# Substitutions in a nanobody against an actinomycete deaminase

The target is 2-iminobutanoate/2-iminopropanoate deaminase from Actinomycetes.

Target sequence: MENPLRTTIETGDAPRPAGPYSQAVRAGDFVFVSGQVPRGVDGSYVPGDVASETRLTLRNLAAVARAAGVDLGQAVQVTAYLADGADIAEFNRAYAEFFTDAPPARTTVVAGLRQVKVELDAVLYVGSP

Starting nanobody sequence: DVQLVESGGGLVQAGGSLRLSCAASGFTFSNSAMYWGRQAPGKGREWVSDIYPAFLWTYYASSVKGRFTISRDNAKNTLYLQMNNLKPEDTALYYCVKNVKTKTRLYKVWGQGTQVTVSS

The target site spans helices (Arg59, Ala62, Arg66, Leu72 to Gln74, Ala96 to Phe98), loops (Asp71, Thr100 to Ala102, Gly127 to Pro129) and a strand (Tyr125). Numbering is sequential along each chain, not by an antibody scheme, and residues not marked as the target's belong to the nanobody.

All structures and binding outcomes here are predictions, with no measurements behind them. Each variant is made from and compared with the working design, the best so far.

## Y35R and Y59G

Are Y35R and Y59G together favourable or unfavourable for predicted binding?

Result: Unfavourable. The starting design stays.

Tyr35 in CDR1 hydrogen-bonds to and rests against target Asp71, while Tyr59 in CDR2 lies against target Arg59 and Ala62. Glycine has no side chain to offer there, and arginine may be repelled by nearby target Arg66. The variant cannot be placed reliably, so both reasons are inferences.

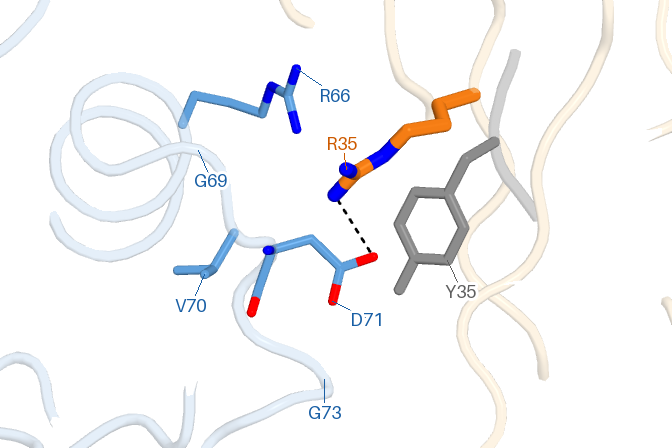
Y35R, with the old side chain gray, the new one orange, and target residues including Arg66 and Asp71 blue. Throughout, dashed lines are the polar contacts of just the one model drawn; the text follows the consensus of the predictions, so the two can differ.

## A54K and Y59I

Is the A54K, Y59I variant predicted to be better, worse or tied?

Result: Better. Both CDR2 substitutions enter the working design.

Lys54 touches target Glu97 as alanine does, and may add electrostatic attraction, although no salt bridge appears. Ile59 keeps the contact with target Ala62, a natural partner for a compact hydrophobic group, but gives up target Arg59. Either substitution could supply the gain.

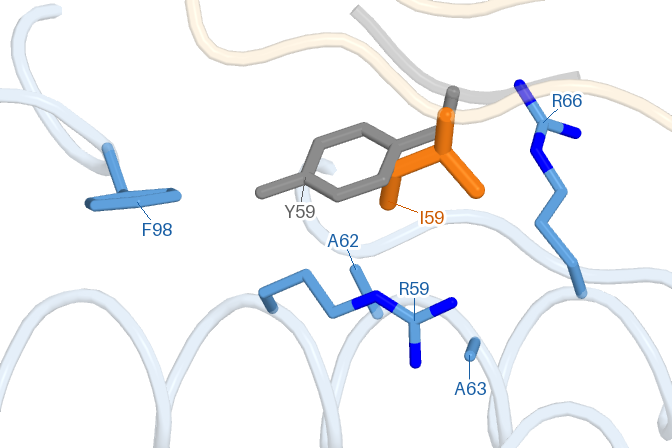
Y59I beside target Arg59, Ala62 and Arg66.

## N31P and D50L

Does combining N31P with D50L help, hurt or leave predicted binding unchanged?

Result: It hurts greatly. Neither is kept.

Asn31 in CDR1 makes a backbone hydrogen bond to target Thr100, and Asp50 in CDR2 forms a salt bridge with target Arg66. Leucine cannot pair with that charge, and proline may distort the loop, though no dependable complex emerges to show it.

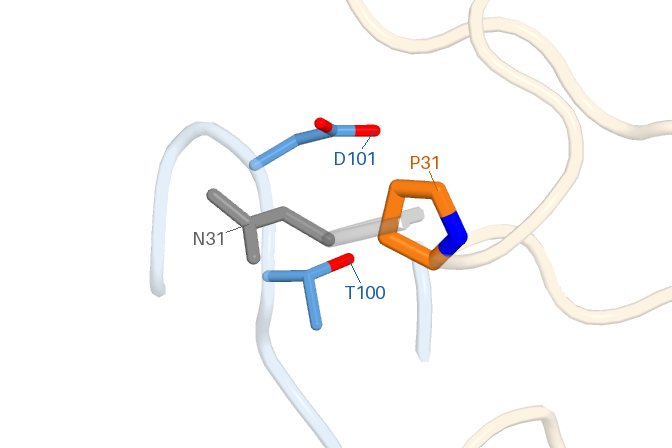
N31P near target Thr100 and Asp101.

## Y52H and L106I

Can the Y52H, L106I variant out-bind the working design?

Result: No, it is predicted to fall far short and is dropped.

Tyr52 in CDR2 sits against target Leu72 and Phe98, and Leu106 in CDR3 against target Gln74 and Tyr125. The variant's placement is uncertain. Smaller, more polar histidine may cover the hydrophobic patch poorly, while isoleucine branches nearer the backbone and may fit differently.

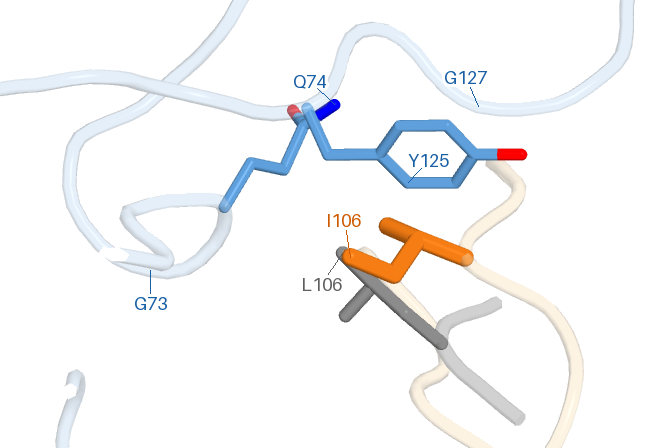
L106I beside target Gln74 and Tyr125.

## Y52R and L106I

What effect do Y52R and L106I have on binding to the target?

Result: Strongly unfavourable: predicted binding suffers, and the working design stands.

The same contacts are at stake, again without a trustworthy model. Arginine would bring charge to nonpolar target Leu72 and Phe98. However, this variant shares L106I with the previous one, so that substitution could account for both losses.

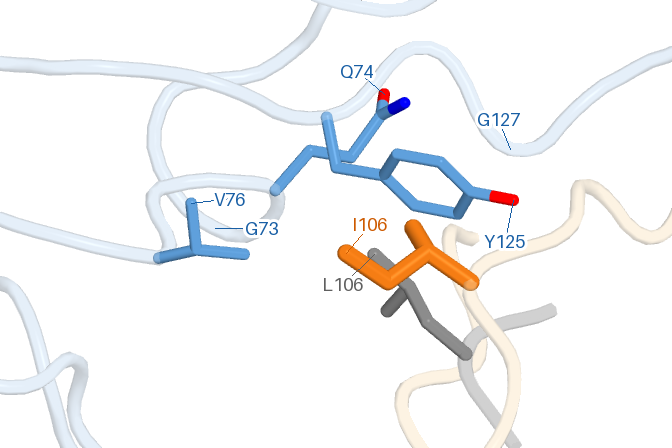
L106I among target Gln74, Val76 and Tyr125.

## Y35R and Y52M

Good or bad for predicted binding: Y35R with Y52M?

Result: Bad. Both are set aside.

Arg35 replaces tyrosine's hydrogen bond to target Asp71 with a salt bridge, but puts positive charge close to target Arg66. Met52 still reaches target Phe98 and loses target Leu72. Repulsion, reduced packing or both plausibly outweigh the new ion pair.

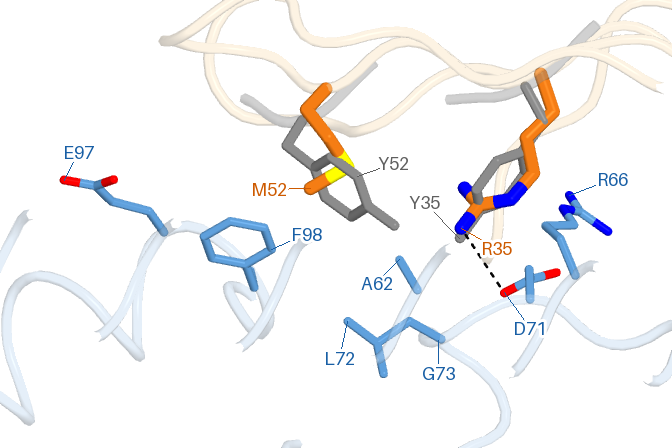
Y35R and Y52M with target Arg66, Asp71, Leu72 and Phe98.

## D50W, I59M and K108M

Are D50W, I59M and K108M favourable or unfavourable for computed binding?

Result: Very unfavourable. None is carried forward.

Asp50 pairs with target Arg66, and Ile59 touches target Ala62. Lys108 in CDR3 forms a salt bridge with target Asp71 and a hydrogen bond with target Gln74. No convincing arrangement is found for the variant, but its uncharged replacements can form neither salt bridge, a likely cost.

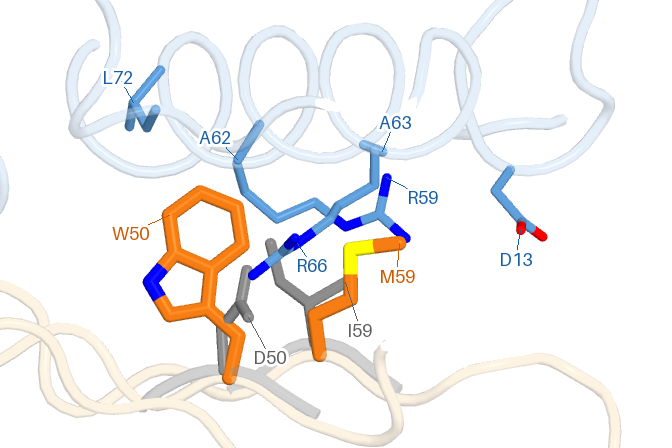
I59M and D50W, laid onto the earlier design's pose, near target Ala62 and Arg66.

## P53T and N99Y

Better, worse or tie: which describes the P53T, N99Y variant?

Result: Far worse in predicted binding, so it is discarded.

Pro53 in CDR2 only grazes target Glu97 and Thr100, whereas Asn99 in CDR3 hydrogen-bonds to target Asp71. The new contacts are unresolved. Tyrosine may be too bulky to preserve that bond, and losing proline may loosen CDR2.

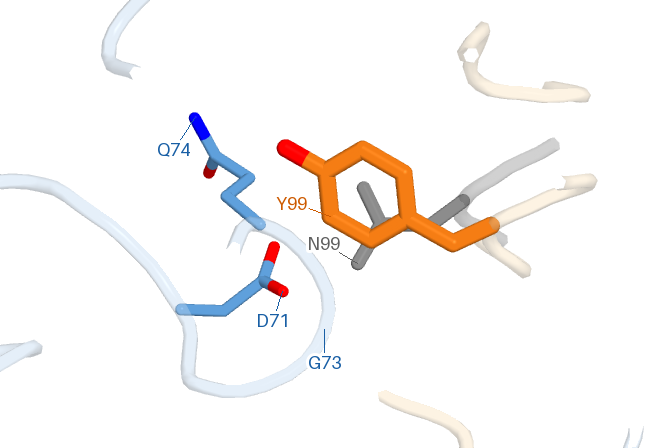
N99Y near target Asp71, Gly73 and Gln74.

## P53I and K108P

Does P53I with K108P help, hurt or make no difference?

Result: It hurts predicted binding badly. The working design is unchanged.

Proline cannot reproduce the bonds from Lys108 to target Asp71 and Gln74, and may bend CDR3. Pro53 has little contact to lose, though it may shape its loop. The variant has no reliable docked structure, and the two effects cannot be separated.

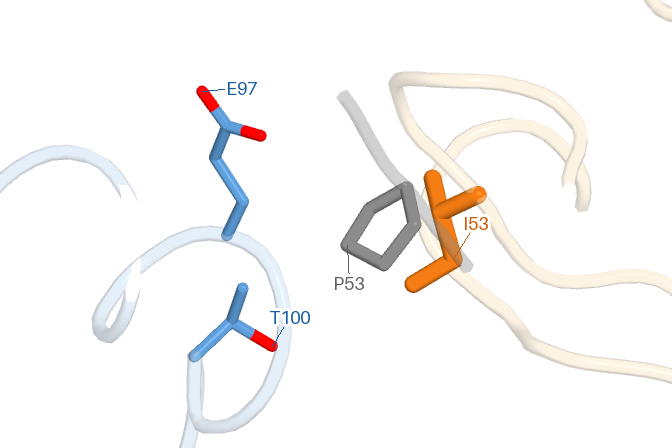
P53I near target Glu97 and Thr100.

## A33L and F55T

Can the A33L, F55T variant out-bind the working design?

Result: Yes, by a wide predicted margin. It becomes the working design.

Ala33 in CDR1 has no consistent target contact, but the longer leucine reaches target Asp71. In CDR2, Phe55 lies against target Arg55 and Glu97, and threonine retains only the latter.

Elsewhere, Trp57 gains contact with target Ala62 as Ile59 loses it, and Lys101 now touches target Gly73 and hydrogen-bonds to its backbone. Adding bulk at one position and trimming another may seat the nanobody better, but neither substitution is tested alone.

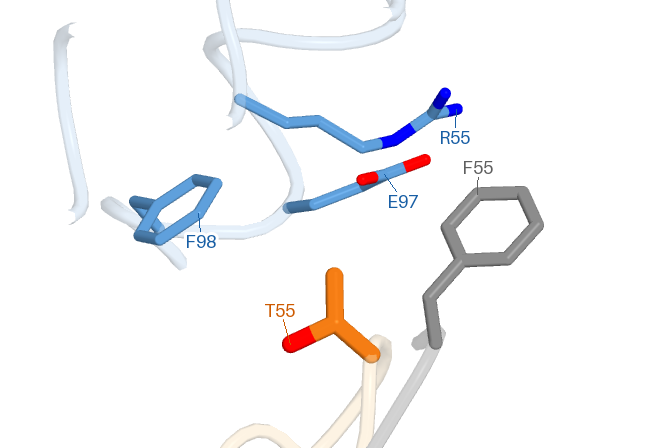
F55T beside target Arg55, Glu97 and Phe98.

## N31K, Y35S and K54I

How do N31K, Y35S and K54I affect binding to the target?

Result: Favourably: predicted binding improves, and all three are kept.

Lys31 preserves the backbone hydrogen bond to target Thr100. Tyr35 by now only brushes target Arg66 and Asp71, and serine brushes just the arginine. Ile54 stays against target Glu97 but loses lysine's contact with target Thr100, so a positive charge seems unnecessary there. Lys108 also comes close to target Arg66, a like charge. These contacts do not explain the gain.

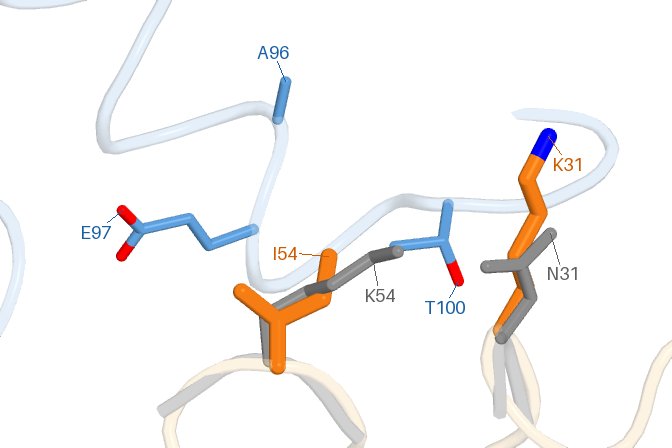
K54I and N31K with target Ala96, Glu97 and Thr100.

## S35R, N99D and Y107W

Good or bad for predicted binding: S35R, N99D and Y107W?

Result: Very bad. None is adopted.

Aspartate would turn Asn99's hydrogen bond with target Asp71 into a meeting of negative charges. Arginine would add positive charge where Ser35 skims target Arg66. Tyr107 in CDR3 has only faint contact with target Ser128 and Pro129. Repulsion is plausible, although the complex cannot be modelled with confidence.

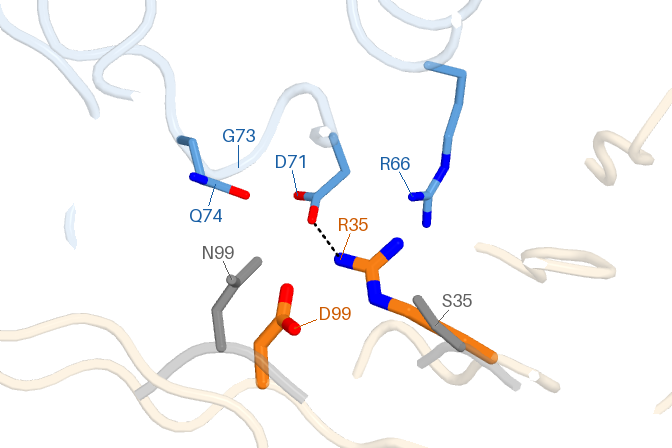
N99D and S35R near target Arg66 and Asp71.

## I59Y and R105L

Is I59Y with R105L favourable or unfavourable for predicted binding?

Result: Highly unfavourable. The working design stays.

Ile59 now rests against target Arg66. Tyrosine instead touches target Ala62 and Ala63 and hydrogen-bonds to the backbone of target Arg59. In CDR3, Leu105 loses arginine's light contact with target Ser128 and Pro129.

Trp57 shifts from target Ala62 to target Arg55 and Phe98, Thr55 loses target Glu97, and Lys101 no longer packs against target Gly73. Asp50 also approaches the like-charged target Asp71. This rearrangement may cost more than the new hydrogen bond provides.

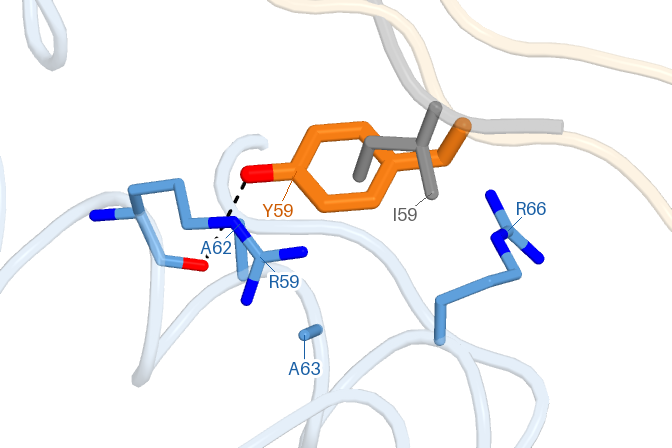
I59Y among target Arg59, Ala62, Ala63 and Arg66.

## P53K, N99E and L106W

Is the P53K, N99E, L106W variant expected to be better, worse or tied?

Result: Much worse. It is not kept.

Leu106 touches target Gln74 and shares a backbone-to-backbone hydrogen bond with target Ser128, which bulky tryptophan could displace. Glu99 would put an acid where asparagine bonds to target Asp71, and Lys53 removes a lightly contacting proline. With no secure placement, these remain possibilities.

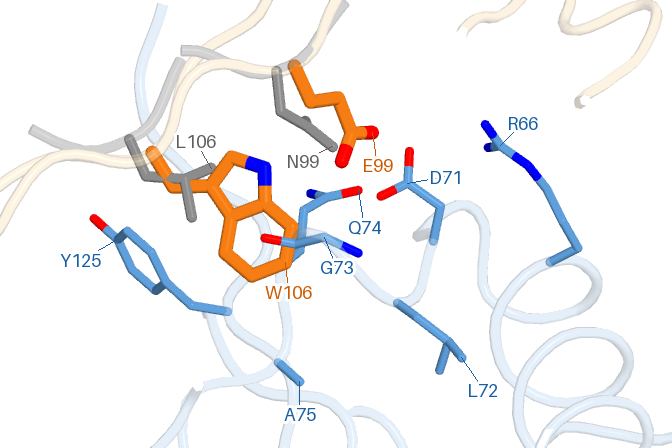
L106W and N99E, laid onto the earlier design's pose, near target Asp71, Gln74 and Tyr125.

## Y52F and K108V

Does Y52F with K108V help, hurt or have no effect?

Result: It sharply hurts predicted binding. Both are dropped.

Tyr52 contacts target Ala62, Leu72 and Phe98, and phenylalanine retains its ring. Valine would relieve Lys108's repulsion with target Arg66 but forfeit its bonds to target Asp71 and Gln74. That loss seems the likelier cause, though the variant's structure is uncertain and the tyrosine hydroxyl may also matter.

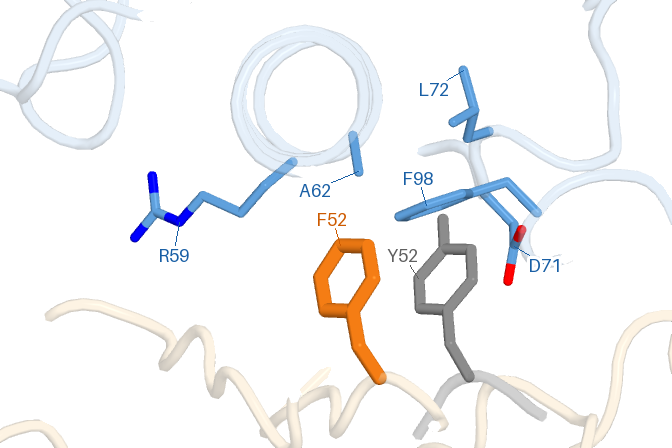
Y52F beside target Ala62, Leu72 and Phe98.

## What this target wants from a binder

The best design carries N31K, A33L, Y35S, A54I, F55T and Y59I. It has a confidently modelled interface and is predicted to bind far better than the start.

Final sequence: DVQLVESGGGLVQAGGSLRLSCAASGFTFSKSLMSWGRQAPGKGREWVSDIYPITLWTIYASSVKGRFTISRDNAKNTLYLQMNNLKPEDTALYYCVKNVKTKTRLYKVWGQGTQVTVSS

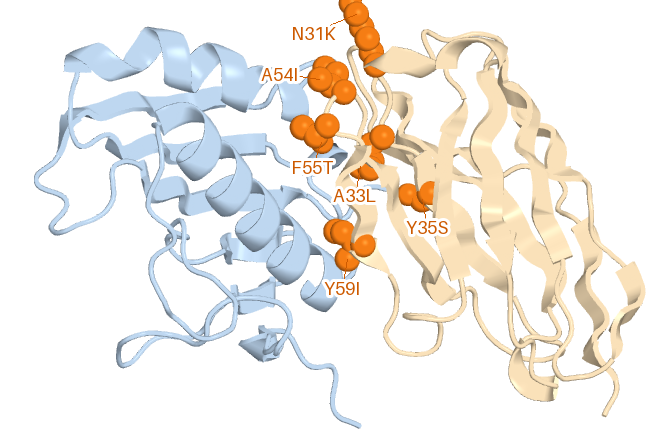
The final complex, with the target pale blue, the nanobody pale orange, and side chains that differ from the start as orange spheres.

The predictions favour matched polar partners: an acid at position 50 for target Arg66, a neutral amide at 99 for target Asp71, and lysine at 108 for target Asp71 and Gln74. Hydrogen bonds involving the backbone link positions 31, 101 and 106 to the target.

They also favour tyrosine at 52 over target Leu72 and Phe98, leucine at 33 and 106, isoleucine at 54 and 59, and small polar residues at 35 and 55. Trp47 and Trp57 cover the target helix running from Arg59 to Arg66.

The predictions disfavour variants that remove the salt bridges, put arginine at 35, place acids or bulk at 99, or replace Tyr52, Pro53 or Leu106. Because every variant combines substitutions, each single-position preference is an inference.